The starting design was an antibody Fv modelled against a transposase, possibly just one domain of that protein.

Target sequence: MFICIGGDLDGEVVNNREGTFFKASEINSSKESTYNRQSYIIGENIYRFWLCAELTYAETTKIANDYLAQKHSYLS

Starting design: VH: QVQLKESGPGLVAPSQSLSITCTVSGFPASRFAFSWIRQPPGKGLEWLGVIESRGTTYYNSAFLSRLSISKDNSKSQVFLKMNSLQTDDTAIYYCVRVGLHGMDVWGAGTTVTVSS VL: DVLMTQTPLSLPVSLGDQASISCRSSQSLLDQFGFNLLEWYLQKPGQSPQLLIYKASNRASGVPDRFSGSGSGTDFTLKINRVEAEDLGLYYCFQTFTTTRTFGGGTKLEIK

Folding the sequences together gives this model.
Amino acid sequence: MFICIGGDLDGEVVNNREGTFFKASEINSSKESTYNRQSYIIGENIYRFWLCAELTYAETTKIANDYLAQKHSYLS
Amino acid sequence: QVQLKESGPGLVAPSQSLSITCTVSGFPASRFAFSWIRQPPGKGLEWLGVIESRGTTYYNSAFLSRLSISKDNSKSQVFLKMNSLQTDDTAIYYCVRVGLHGMDVWGAGTTVTVSS
Amino acid sequence: DVLMTQTPLSLPVSLGDQASISCRSSQSLLDQFGFNLLEWYLQKPGQSPQLLIYKASNRASGVPDRFSGSGSGTDFTLKINRVEAEDLGLYYCFQTFTTTRTFGGGTKLEIK
């Protein structure tokens, strides 16, 4: 499950994409944000996000950590 | 096209304050973080601080007491203010856009000379 | 603050040579996810700096593949395979691991 962090699709799940990059306009022509795929490895689990190119690595990492803290305790 | 343009005072007397305005065009300033970088004559780059897209600021610890970074998204402007200037604050000051992968758009810089 | 030490200070080359520039940090730049928070910038004569490499080894958009970055932790290298005239200038490493970000002192790539 790939959650978008930041930009026009913030908080939305976008799963059916093969590449490491996509434009929000591919889903909704009125949207402008672009996203880069990022995987985080914690122990044996891999957590995947779409990071908006407009935010810094530090900003996106803070938000990703919030998601990871909530999910990590239950290990899906 | 994407552009950052710094506008500053040029010449400032010692002990006075510096104000530089960075005018942003070609993209929404509200969506990005911005850093200020300076370069004294014949010397290297020095990071001053950053304002994140939502307005949170972080400053170089050496400048914490006299540096302020702010922005006005409705005017597409980013501001640098530095108090208590000395001659070694003479430098080119750069406004820089910071994205996911780093400092990807730089202004041309504005020269500030601190002299009596 | 993290001290960033670049060597050499000056690197004279002939066009077509391979060039290597070293950057050493006073502490590890490896984050909890295994990413090295180290970037490389080039400042050509009379120009503003431009991003070359992020996360130690990833080329920024539009950067030729003759540029490569490597290293981890505290030791990093920028390599230029077959130097071209447009590659001449000042190279800076830059760490984003700590709150106060810091540049290396710079390396001047210049013709012999």

Nothing described here was made or tested in a laboratory; all structures and binding effects were computed. Binder residues carry H: for the heavy chain or L: for the light chain, numbered sequentially along each, and target residues have no prefix.

In CDR-H3, H:L100 packed against N36, L51 and A53 and formed backbone hydrogen bonds with A53 and L55. H:R31 made salt bridges to the loop residues D8 and E54, while CDR-H2 met the helical residues E59 and K62. The light chain gathered around Y57, and L:F33 rested on Y40, N65 and L68. Each trial mutated the template, the best design so far.

Trial 1 changed H to N at position H:101 and K to Y at position L:55, and computed binding went up. H:101 only grazed N36 in either form. In CDR-L2, the tyrosine gave up the lysine's hydrogen bond to Q38 but still packed on Y57, where an aromatic neighbour may fit well. H:L100 also reached T60, and H:R31 traded E54 for E32. Both mutations entered the template.

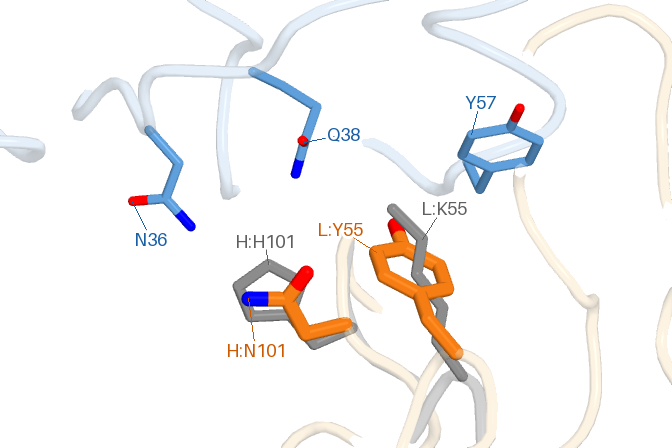
K to Y at L:55 and H to N at H:101 near N36, Q38 and Y57, with old side chains gray, new ones orange and target residues blue. In every panel, a dashed line is a polar contact in that particular model; some don't hold up in repeat predictions, and the text doesn't count them.

With E to L at position H:52 and F to Y at position L:33, trial 2 sent computed binding sharply down. The glutamate had lain against the like-charged E59, and the phenylalanine against a largely nonpolar patch including Y40, I42 and L68. The variant could not be placed reliably, so its contacts offered no explanation.

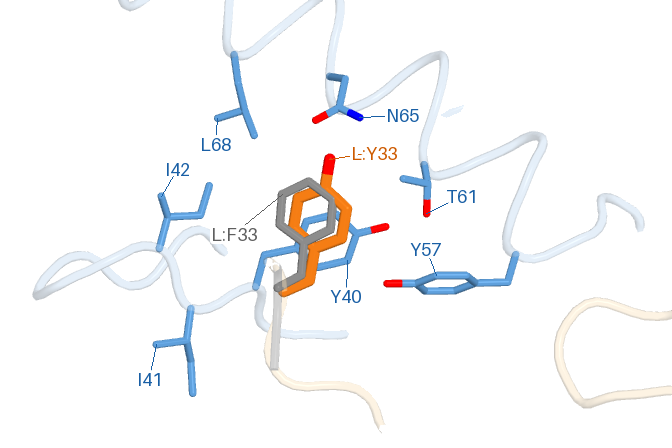
F to Y at L:33, laid onto the earlier pose beside Y40, I42 and L68.

Trial 3 combined G to K at position H:99 with F to I at position L:35. Computed binding went up. The lysine, like the glycine, merely skirted A53 to Y57, though its charge may have suited this acidic area. In CDR-L1, isoleucine kept the packing on Y40 and Y57 and let go of Q38. No contact was gained, leaving the cause unclear. Both mutations were carried forward.

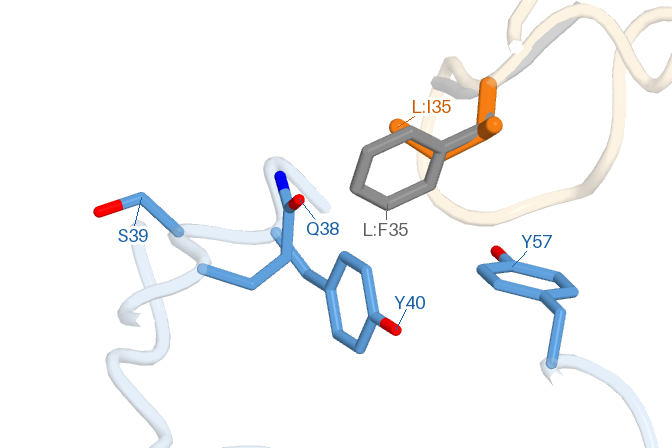
F to I at L:35, with Q38, Y40 and Y57.

In trial 4, K to L at position H:99 and F to M at position L:33 brought computed binding down. H:99 remained peripheral but lost its charge. Methionine held Y40 and L68 without reaching I42 or T61, suggesting that it covered the patch less well than a ring. Polar links to K62 and N65 also disappeared.

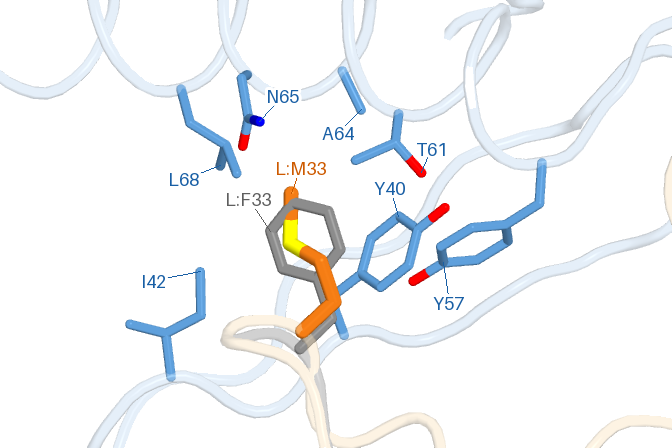
F to M at L:33, among Y40, I42, T61 and L68.

Trial 5 introduced L to T at position H:100 and I to L at position L:35, and computed binding went down steeply. Threonine preserved the backbone hydrogen bonds but packed only on A53, abandoning N36, L51, Y57 and T60. Since L:L35 kept its partners and added Q38, the shorter, more polar side chain at H:100 was the likelier cause.

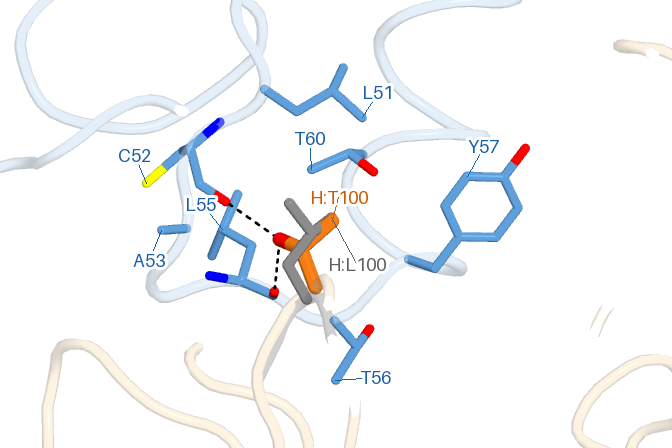
L to T at H:100, with L51, A53, Y57 and T60.

For trial 6, the mutations were S to N at position H:53 and L to V at position L:37. Computed binding went down. Asparagine packed on L55 and kept the backbone hydrogen bond to E59, but lost the second bond that serine had made there. The smaller valine still touched Y57, although L:I35 no longer did. Either loss could have mattered.

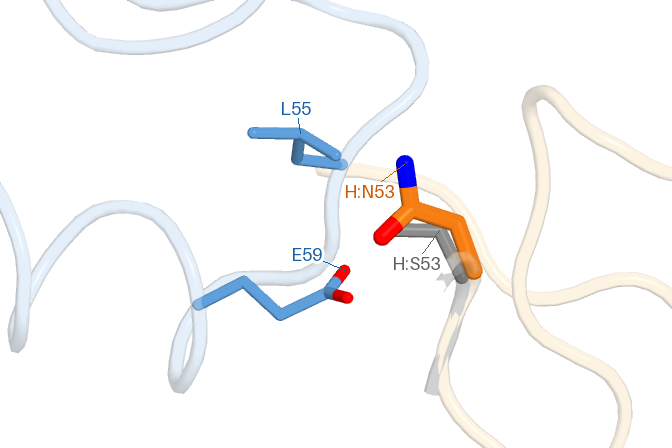
S to N at H:53, beside L55 and E59.

Trial 7 paired L to D at position H:100 with Y to M at position L:55, taking computed binding far down. Aspartate hydrogen-bonded to N36 but, like threonine, packed only on A53. A charge was probably a poor substitute for leucine in this partly nonpolar recess. Methionine maintained contact with Y57, while H:E52 lost its salt bridge to K62.

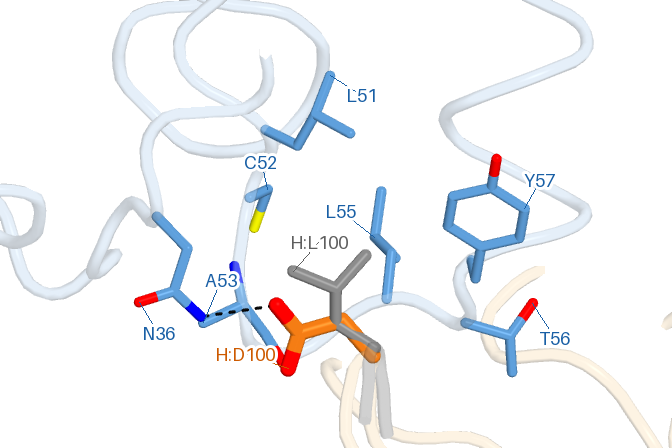
L to D at H:100, with N36, L51, A53 and Y57.

After Y to G at position H:58 and F to Y at position L:33 in trial 8, computed binding went down heavily. Glycine removed a CDR-H2 hydrogen bond to K62, and the salt bridge from H:E52 vanished too. L:Y33 retained its packing and added hydrogen bonds to N65 and the I41 backbone, which apparently could not compensate.

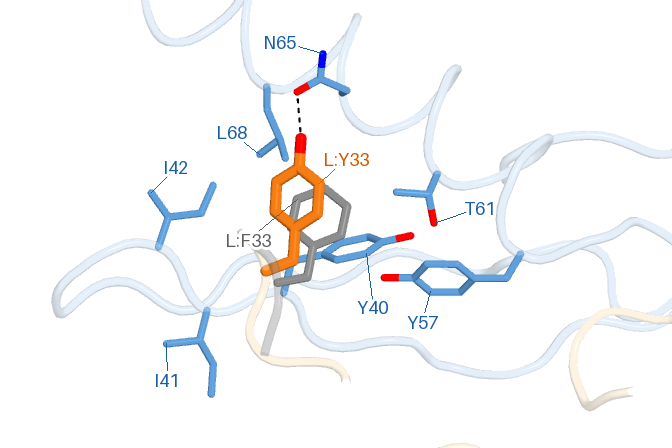
F to Y at L:33, with Y40, I41, I42 and N65.

Trial 9 made R to N at position H:31 and E to N at position H:52. Computed binding went a long way down. Neutral asparagines could not reproduce the salt bridges from H:R31 to D8 and E32 or from H:E52 to K62. Those losses were a plausible cause, but no dependable pose emerged.

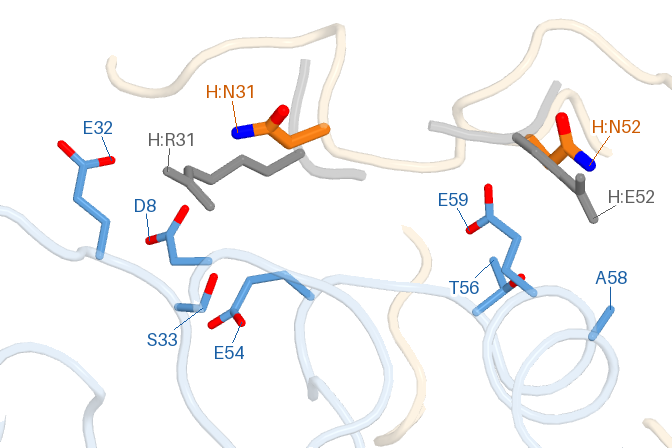
R to N at H:31 and E to N at H:52, with D8, E32 and E59.

In trial 10, F to L at position H:32 and E to D at position H:52 moved computed binding down. Leucine packed on E54, as phenylalanine had. Aspartate, one carbon shorter than glutamate, stayed near the negative E59 but missed K62, presumably keeping the repulsion without the attraction. The hydrogen bonds from H:Y58 and L:Q32 were also lost.

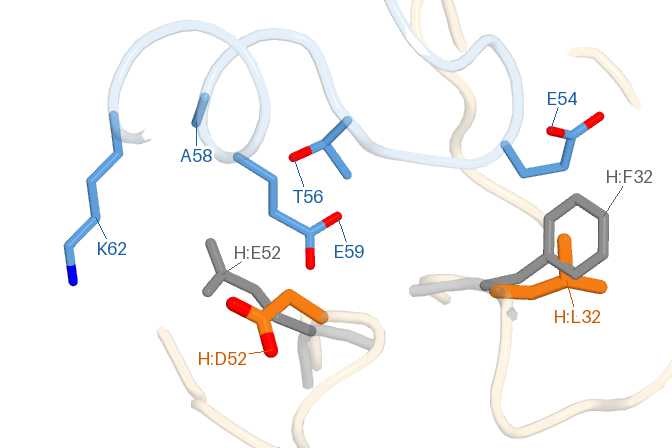
F to L at H:32 and E to D at H:52, with E54, E59 and K62.

Trial 11 changed R to F at position H:54 and F to Y at position L:33, and computed binding went down sharply. The binder shifted: H:54 went from brushing E59 to packing on N36, and L:33 left its patch for F2, I3 and R48. Links to K62 and N65 broke. Which mutation drove the move was unresolved.

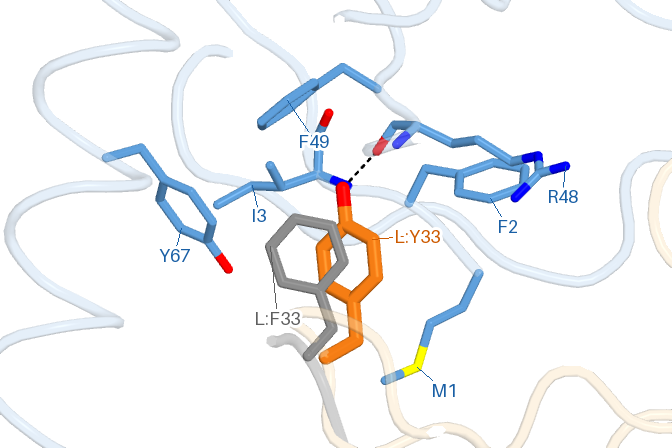
F to Y at L:33, with the old binder laid onto the new pose near F2, I3 and R48.

With P to K at position H:28 and R to Q at position L:101, trial 12 took computed binding up. Proline had made no lasting contact, whereas lysine extended from CDR-H1 to form a salt bridge with E32. In CDR-L3, glutamine lost only a marginal contact with A58. The added charge pair was the likelier explanation, and both mutations joined the template.

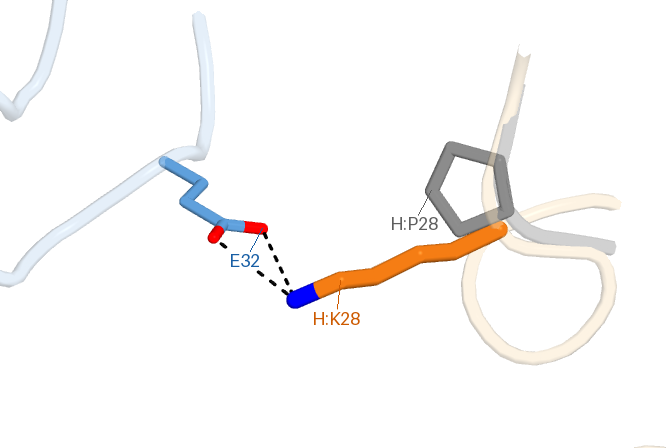
P to K at H:28, beside E32.

Trial 13 combined R to N at position H:31 with I to Y at position L:35. Computed binding went far down. The arginine had engaged D8, E32 and S33, and the isoleucine Y40 and Y57. As in trial 9, no trustworthy pose was found. The shared loss of H:R31 implicated it, although the tyrosine could have contributed.

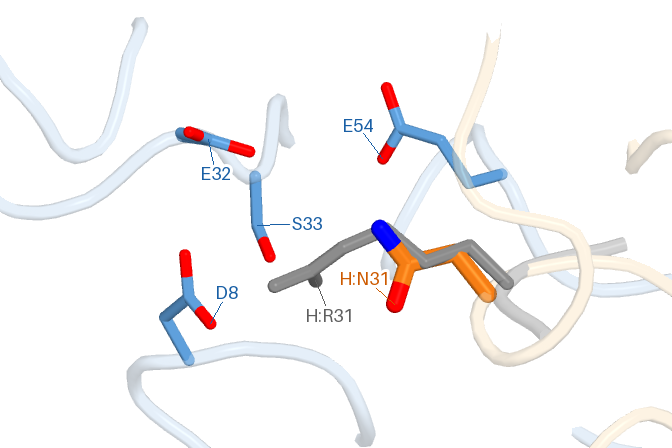
R to N at H:31, with D8, E32 and S33.

In trial 14, S to T at position H:53 and K to R at position H:99 left computed binding about level. Threonine kept a hydroxyl and both hydrogen bonds to E59, adding packing on L55 and E59. Arginine formed a salt bridge with E54 and a hydrogen bond to the A53 backbone. These extra contacts brought no clear predicted gain, and the template stayed.

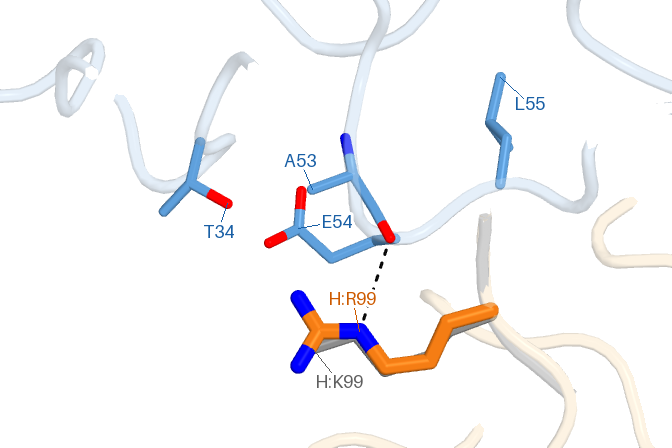
K to R at H:99, with A53, E54 and L55.

Trial 15 introduced E to Y at position H:52 and F to Y at position L:33, and computed binding went down. H:Y52 packed on T56 and E59, removing the like-charge pairing but also the salt bridge to K62. L:Y33 kept its packing and hydrogen-bonded to N65, while L:Q32 lost its bond there and H:Y58 released K62. Losing both links to K62 may have outweighed the gains.

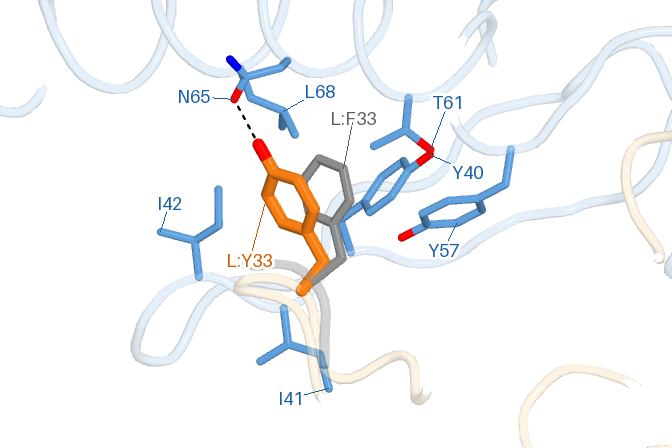
F to Y at L:33, with Y40, I42, N65 and L68.

The best design overall came from trial 12. It carried H:K28, H:K99, H:N101, L:I35, L:Y55 and L:Q101, had a confidently predicted interface, and showed computed binding far above that of the start.

Final design: VH: QVQLKESGPGLVAPSQSLSITCTVSGFKASRFAFSWIRQPPGKGLEWLGVIESRGTTYYNSAFLSRLSISKDNSKSQVFLKMNSLQTDDTAIYYCVRVKLNGMDVWGAGTTVTVSS VL: DVLMTQTPLSLPVSLGDQASISCRSSQSLLDQFGINLLEWYLQKPGQSPQLLIYYASNRASGVPDRFSGSGSGTDFTLKINRVEAEDLGLYYCFQTFTTTQTFGGGTKLEIK

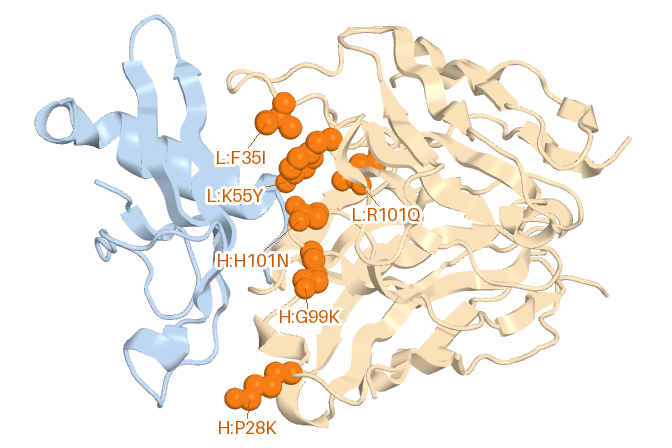
The final complex, with the target pale blue, the binder pale orange and side chains differing from the start as orange spheres.

Because mutations came in pairs, individual preferences remained inferences. The predictions favored leucine at H:100, filling the space among L51, A53, Y57 and T60, and phenylalanine at L:33, covering Y40, I42, T61 and L68. Around Y57, they favored nonpolar or aromatic packing from L:I35, L:L37 and L:Y55. The acidic loops appeared to want positive partners, H:R31 for D8 and E32 and H:K28 for E32, with lysine or arginine at H:99. The helix was best served by H:E52 and H:Y58 at K62, a small hydroxyl side chain at H:53 for E59, and L:Q32 at N65.

The predictions argued against short polar or charged residues at H:100, removing the charge of H:R31, and replacing either partner of K62. Every variant with tyrosine or methionine at L:33 also had lower computed binding, even when it gained hydrogen bonds.